# Designing a minibinder against a Streptosporangiales cupin domain

A lysine on one of this target's β-strands gives the site its character: it offers a greasy stem, a charged tip and a backbone that can hydrogen bond. The target is an (S)-ureidoglycine aminohydrolase cupin domain-containing protein from Streptosporangiales, possibly just one domain of it.

Target sequence: MTMTHLEDAVTTQLPASTPKSTSLSDQREATLPVWSAGTVETGVWECEPGVFTTARNGSHEICQILAGSATLTGEDGQVVRLVPGSIVVLPDGWKGSWRVHESLRKTYVIVHVSRDDADNVRLAAKRLP

Starting binder, a helical design of 63 residues: MSDEELARRVLALARRLRRAGELSFEERREAARLALEIMSRPSSRFSPEAEDAVRYLSRKIQR

Co-folded model of the target and the binder:
Amino acid sequence: MTMTHLEDAVTTQLPASTPKSTSLSDQREATLPVWSAGTVETGVWECEPGVFTTARNGSHEICQILAGSATLTGEDGQVVRLVPGSIVVLPDGWKGSWRVHESLRKTYVIVHVSRDDADNVRLAAKRLP
Amino acid sequence: MSDEELARRVLALARRLRRAGELSFEERREAARLALEIMSRPSSRFSPEAEDAVRYLSRKIQR
């Protein structure tokens, strides 16, 4: 078993950017996958200023912001500002939008979840009065 | 779009991804839109296969 090491996520070069399919403003994004095993993947990501949507289906995402700034707006109306150093967790089932003010760079950890976990979240959301 | 049609399109995209190993930009945009639509229908009951297809497609849609 060998460790995986990326010396500096803040300054590392990312692969060439590609159009972001969830963007509402023709943003481009770039991703450097660092490691994955089983249900977990992690890497470094960057995106241009603009607005894009996120709908988590089947995974949690843990983000730590390395550079830039953005405002996250959840479908539940919660609004948070992200700056370098911020950690935000988007649990499975979360929906919302990202308004990127300055080119945003983050590390991400994505944890894929079983259907049973996803069903429990969806059942909770369907339970009204 | 009906729940039946939504499920059908999701299954078709998942099948394409399995066969081709990747989706085009337009297909990724469609997959993202369909996934959001399914998640916006909490009262709907989709088949386990359709739900699995959405989760599979979502793994290929970065953020």
């Amino acid at each position: 078993m060998t460790m995986t090491h990326l010396e500096d996520a803040v300054t590392t070069q990312l692969p060439a950017s590609t159009p972001k399919s969830t963007s509402l403003s023709d943003q481009r994004e770039a991703t450097l996958p660092v490691w994955s095993a089983g249900t977990v993947e992690t890497g470094v990501w960057e995106c241009e200023p603009g607005v894009f949507t996120t709908a988590r289906n089947g995974s949690h995402e843990i983000c730590q912001i390395l550079a830039g700034s953005a405002t996250l707006t959840g479908e539940d109306g919660q609004v948070v500002r992200l700056v370098p150093g911020s950690i935000v967790v988007l649990p499975d089932g979360w929906k919302g939008s990202w308004r990127v003010h300055e080119s945003l760079r983050k590390t991400y950890v994505i944890v894929h979840v079983s259907r049973d976990d996803a069903d429990n979240v969806r059942l909770a959301a369907k339970r009204l009065p | 779009m009906s729940d039946e049609e939504l499920a059908r399109r999701v299954l078709a995209l998942a099948r394409r991804l399995r066969r081709a190993g990747e989706l085009s930009f337009e297909e990724r945009r469609e997959a993202a839109r369909l996934a959001l639509e399914i998640m916006s229908r909490p009262s709907s009951r989709f088949s386990p296969e359709a739900e699995d297809a959405v989760r599979y497609l979502s793994r290929k849609i970065q953020r």

All structures and binding effects here are computed, and none is measured. The starting binder has no reliably modelled position on the target. Each design is compared with the parent sequence, meaning the best one so far.

## Helices 2 and 3 against the target

The first design combines L36W in helix 2 with P48R in helix 3, and predicted binding is much stronger. The binder now settles into place. W36 lays its broad ring against the target's T53, K95 and G96, and its backbone hydrogen bonds to K95. R48 forms a salt bridge with the target's D119 and rests against R115 despite their like charges. Either change could be responsible, and both enter the parent sequence.

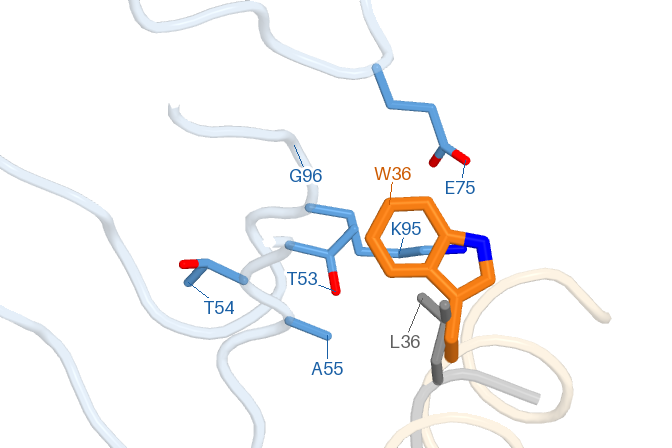
L36W near the target's T53, K95 and G96, with the old side chain gray, the new one orange and target residues blue. Dashes in these pictures mark polar contacts in a single prediction; some don't hold up in repeat predictions, and the text doesn't count them.

With R55Y in helix 3, predicted binding is weaker. Tyrosine keeps the arginine's hydrogen bond to the target's V113 backbone, lies against G58 and R115, and removes a like-charge pairing. However, the binder's R59 loses its hydrogen bond to the target's H112, so the ring may disturb its neighbors.

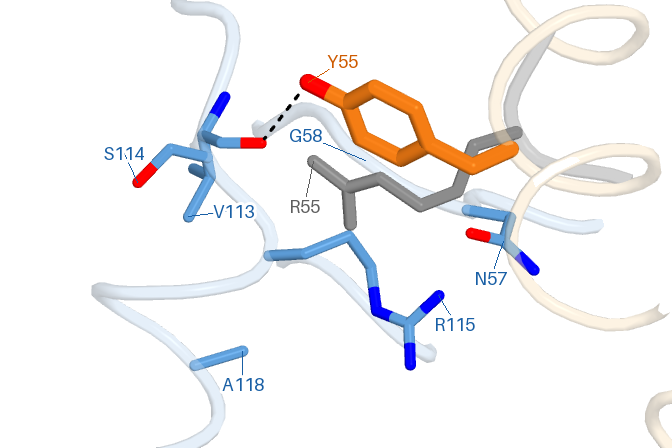
R55Y beside the target's G58, V113 and R115.

R29K, in helix 2, leaves predicted binding essentially unchanged. Both long, positive side chains lean on the target's loop residue S21, which suggests the arginine tip is not essential. The parent sequence keeps R29.

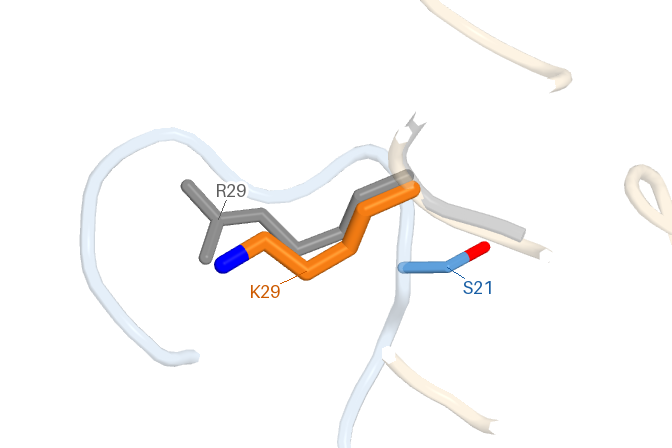
R29K next to the target's S21.

Predicted binding is much weaker with S40Q. The short serine in helix 2 hydrogen bonds to the target's K95, whereas glutamine bonds to E75. The backbone bond to K95 also passes from the binder's W36 to M39. The longer side chain probably shifts how the helix sits on this strand.

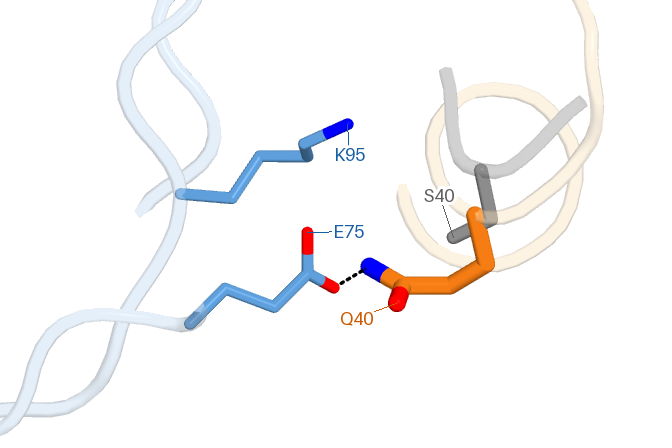
S40Q with the target's E75 and K95.

Pairing R48W with Q62A makes predicted binding weaker. Tryptophan only grazes the target's D119 and R122, giving up the arginine's salt bridge, and the binder's E51 loses its own bridge to R115. In the binder's tail, alanine cannot make glutamine's hydrogen bonds to the target's R56, S59 and N57 backbone. Both changes remove polar contacts, so either may be at fault.

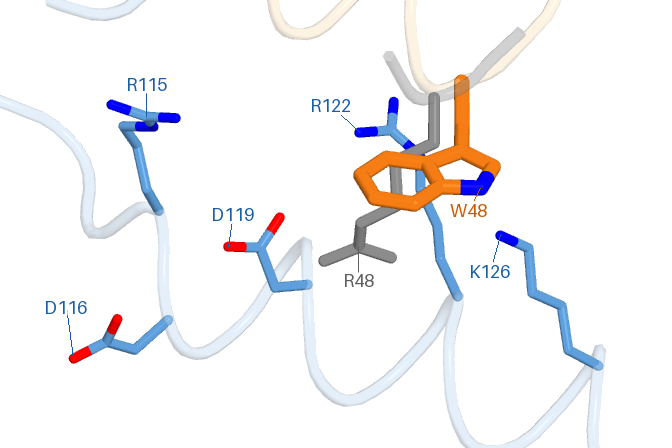
R48W near the target's R115, D119 and R122.

## The target's 55–59 segment and its surroundings

V54A, in helix 3, gives much weaker predicted binding. Valine sits against the target's N57, and with alanine the binder no longer docks convincingly. Those two methyl groups likely provide a close fit, though they may also support the binder's own fold.

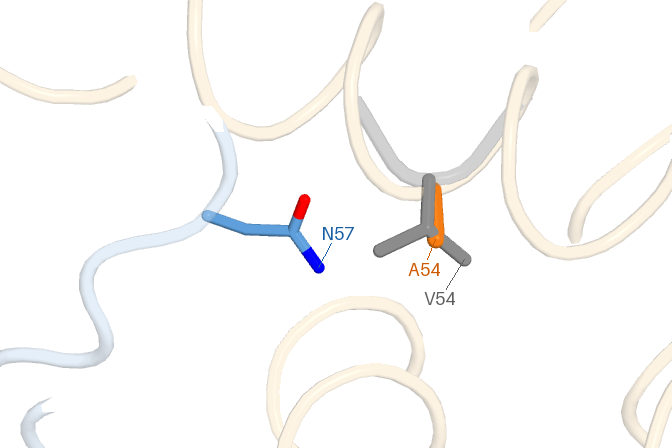
V54A by the target's N57, with the variant laid onto the earlier design's pose.

When M39F and R55Q are made together, predicted binding is far weaker. In the parent sequence, M39 of helix 2 nestles among the target's A55, R56, N57, G93 and K95, while the binder's R55 reaches the V113 backbone. The variant has no dependable placement. A rigid ring may not fit where methionine bends, or glutamine may fall short.

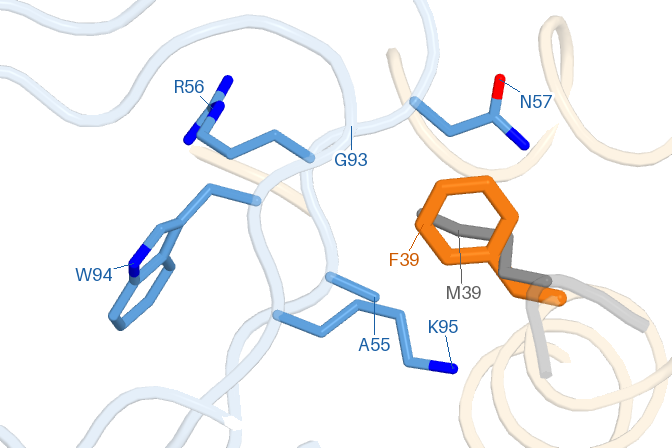
M39F among the target's A55, R56, N57, G93 and K95.

Q62R also leaves predicted binding weaker. Arginine touches the target's I110, but it abandons glutamine's hydrogen bonds to R56, N57 and S59 and brings a positive charge close to R56. Lost bonds and repulsion are both plausible costs.

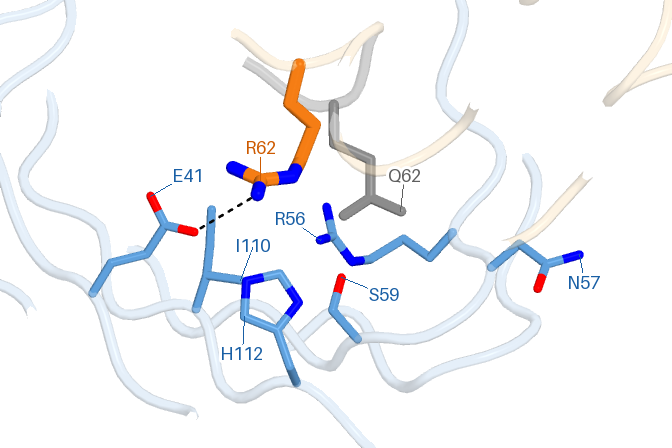
Q62R near the target's R56, S59 and I110.

For M39E with R59L, predicted binding is much weaker, and the model cannot place the binder with confidence. Glutamate puts a charge where methionine supplies nonpolar packing. Leucine, in helix 3, cannot reproduce the arginine's hydrogen bond to the target's H112. This design does not separate the two effects.

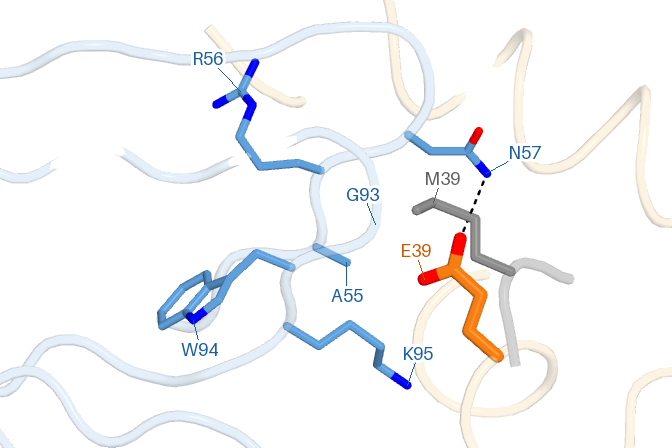
M39E amid the target's A55, N57, G93 and K95.

## Helix 2 along the strands and the S21 loop

Combining F25L and W36V makes predicted binding far weaker. Leucine still meets the target's P19 and S21, as phenylalanine does. Valine, though, only brushes A55 and K95, losing the tryptophan's packing and backbone bond, and the binder's S40 lets go of K95. The contacts point toward position 36, although F25L is not tested alone.

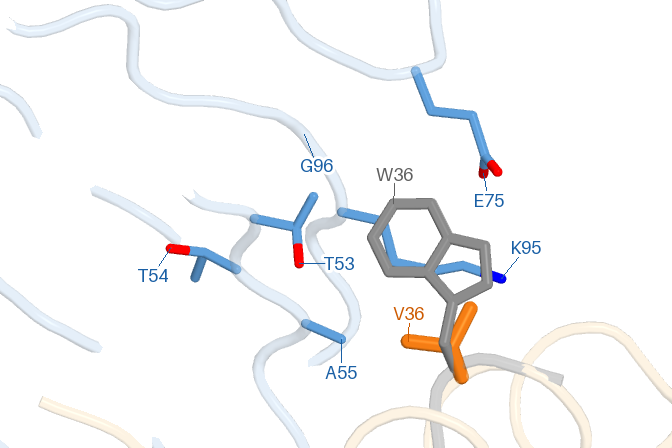
W36V over the target's T53, A55, K95 and G96.

With A35I, predicted binding is stronger. Alanine has no consistent contact with the target, and isoleucine just reaches its A55. So light a touch hardly explains the gain; the extra bulk may help brace helix 2. I35 joins the parent sequence.

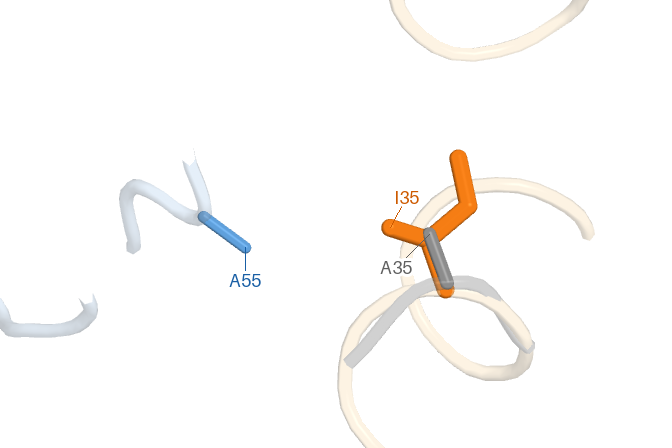
A35I beside the target's A55.

W36R makes predicted binding much weaker. The tryptophan covers the target's T53, A55, K95 and G96, and with arginine no clear bound arrangement emerges. Arginine is large too, but it offers less nonpolar surface and would put a positive charge near K95. This patch seems to need a broad, uncharged partner.

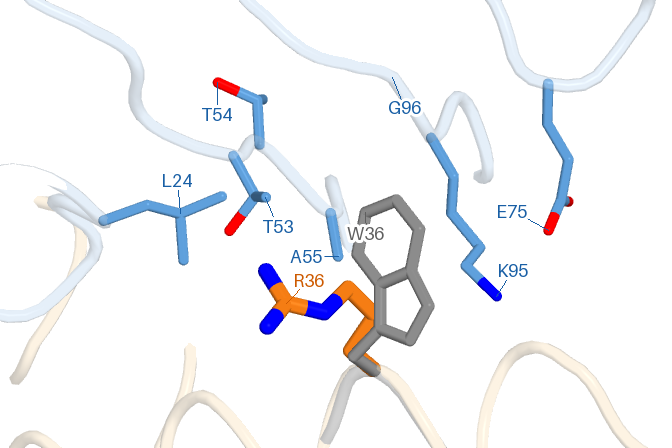
W36R near the target's T53, A55, K95 and G96, with the variant laid onto the earlier design's pose.

The next design carries R28K in helix 2 and K60L in helix 3, and predicted binding is stronger. Position 28 skims the target's S21 with either residue, and position 60 has no lasting target contact. The binder's Q62 gains a backbone hydrogen bond to the target's R56, so the benefit may be indirect and cannot be assigned to one change. Both are carried forward.

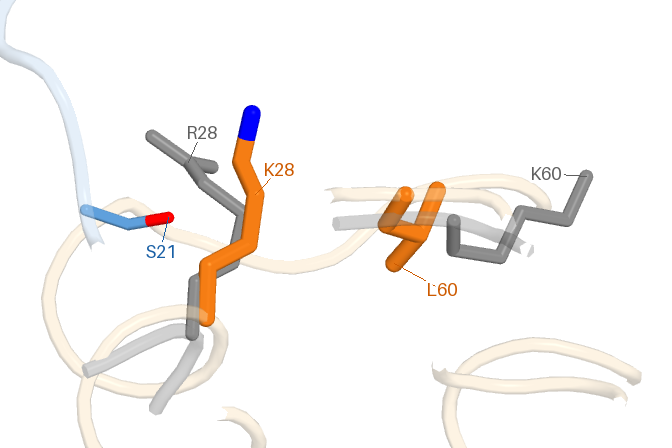
R28K and K60L, with the target's S21.

## The binder's tail and the flanks of the site

Predicted binding is far weaker for R29N plus R55W. Asparagine trades packing on the target's S21 for a bond to its backbone. Tryptophan lies against G58 and R115 but lacks the arginine's bond to V113. The binder's F25 also leaves the target's K20, and R63 loses its bond to T31. Both ends of the interface are disturbed, and either change could contribute.

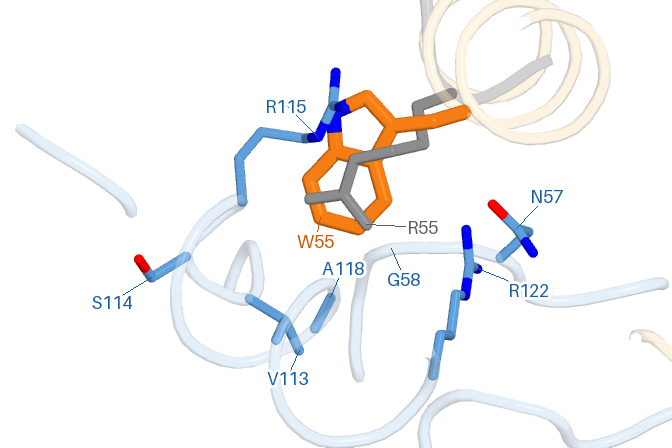
R55W near the target's G58, V113 and R115.

S58A with Q62E leaves predicted binding about the same. Alanine rests on the target's N57 just as serine does. In the current parent sequence, Q62 bonds to the target's E41 and R56 and touches I110; glutamate moves over to T54 and A55, bonding to the A55 backbone. The binder's R63 loses contact with T31, W45 and Y108. The tail apparently has more than one workable arrangement, and neither change is kept.

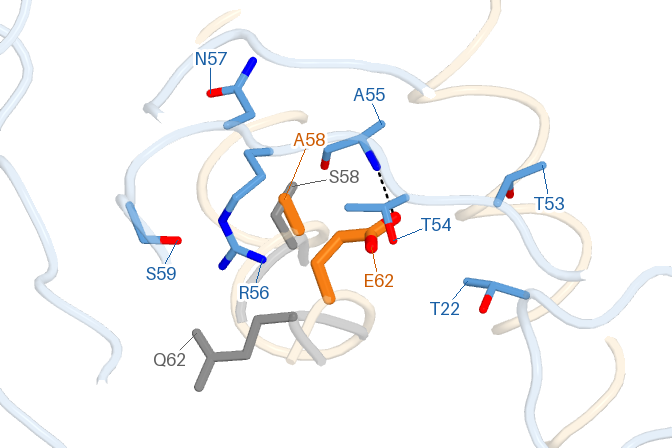
Q62E and S58A, with the target's T54, A55, R56 and N57.

I35V together with R59E gives weaker predicted binding. Valine still grazes the target's A55, and glutamate still hydrogen bonds to H112, though without the arginine's packing. The binder's Q62 swings from E41, R56 and I110 toward the A55 backbone. The new negative charge near the target's E41 may be unwelcome, but the smaller residue at 35 could matter too.

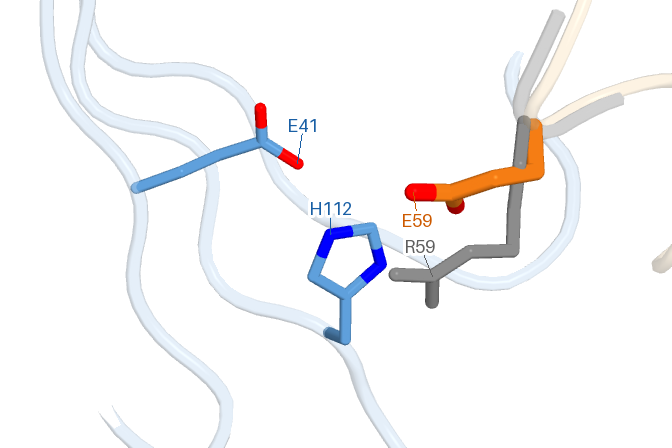
R59E with the target's E41 and H112.

With M39D alone, predicted binding is much weaker. Aspartate hydrogen bonds to the target's N57 and still touches K95, but loses methionine's packing on A55, R56 and G93. Farther away, the binder's F25 loses K20 and Q62 loses its bonds to E41 and R56. One new polar bond seems a poor trade for filling this space.

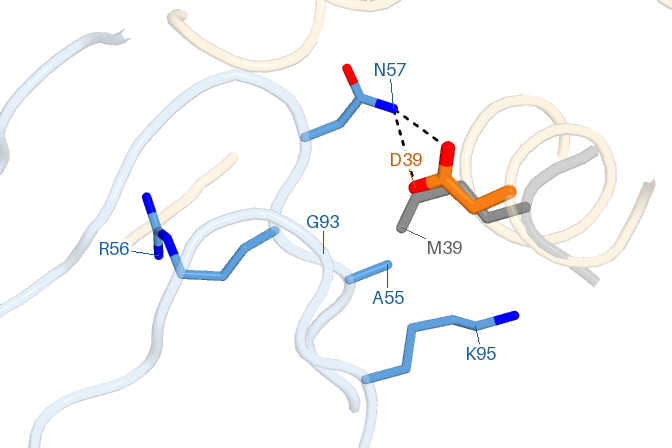
M39D among the target's A55, R56, N57, G93 and K95.

R55N and Q62H together make predicted binding weaker. The short asparagine bonds to the target's N57 backbone in place of V113 and no longer lies against R115. Histidine keeps the backbone bond to R56 but exchanges E41 and I110 for T22, T54 and A55, while the binder's R63 comes off W45, Y108 and I110. The cost could lie with either change.

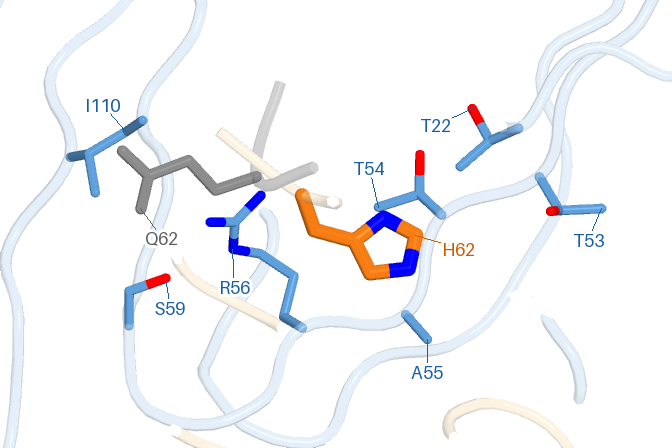
Q62H near the target's T22, T54, A55 and R56.

For R29N with D52Q, predicted binding is much weaker. Asparagine again bonds to the target's S21 backbone, and again the binder's F25 leaves K20. In helix 3, neutral glutamine forfeits the aspartate's salt bridge to R115 and barely reaches N120. The binder's R48 also leaves R115, and new contacts with the target's D117 and N120 do not appear to compensate. Losing the charge pair is a plausible cause, but R29N may share the blame.

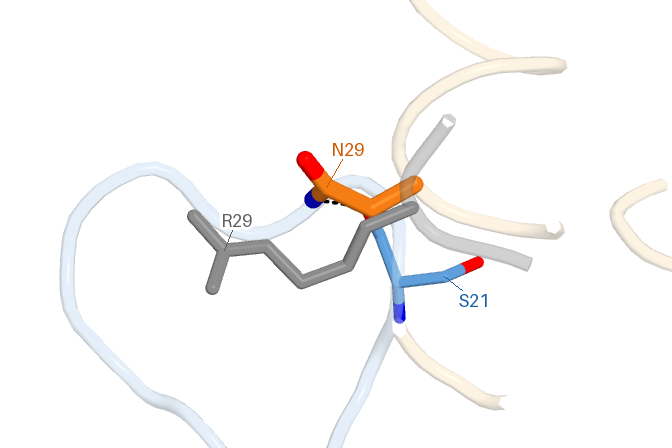
R29N next to the target's S21.

## The whole interface

The best design carries R28K, A35I, L36W, P48R and K60L. Its predicted binding is much stronger than that of the starting binder, and its interface is modelled with confidence.

Final sequence: MSDEELARRVLALARRLRRAGELSFEEKREAARLIWEIMSRPSSRFSREAEDAVRYLSRLIQR

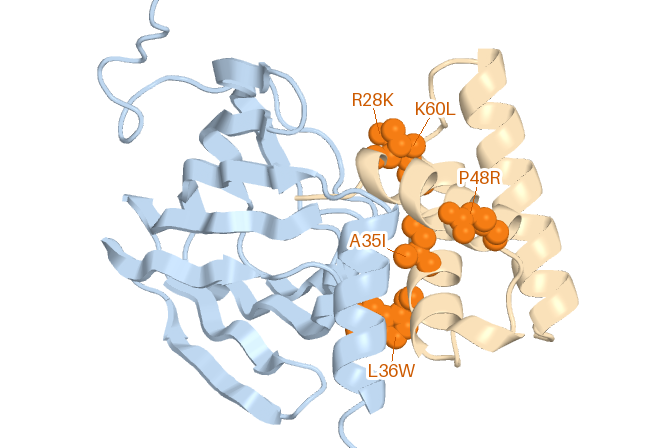
The final complex, with the target pale blue, the binder pale orange and side chains that differ from the start as orange spheres.

On helix 2, the predictions favor a broad aromatic at binder position 36 over the target's T53, A55, K95 and G96, a flexible nonpolar methionine at 39, and a small serine at 40 bonding to K95. Isoleucine suits position 35, while F25 and a long side chain at 29 meet the S21 loop.

On helix 3, they favor valine at 54 against the target's N57, and arginines at 55 and 59 reaching V113 and H112. The acidic E51 and D52 pair with the target's R115, with R48 alongside, although support for these three and for R59 comes only from paired changes. In the tail, a hydrogen-bonding residue such as glutamine suits position 62.

The predictions argue against arginine at 36 or 62, an acid at 39, glutamine at 40, an aromatic at 55, and trimming 54 to alanine. Shrinking 36 and putting asparagine at 29 also look risky, though neither is tested alone.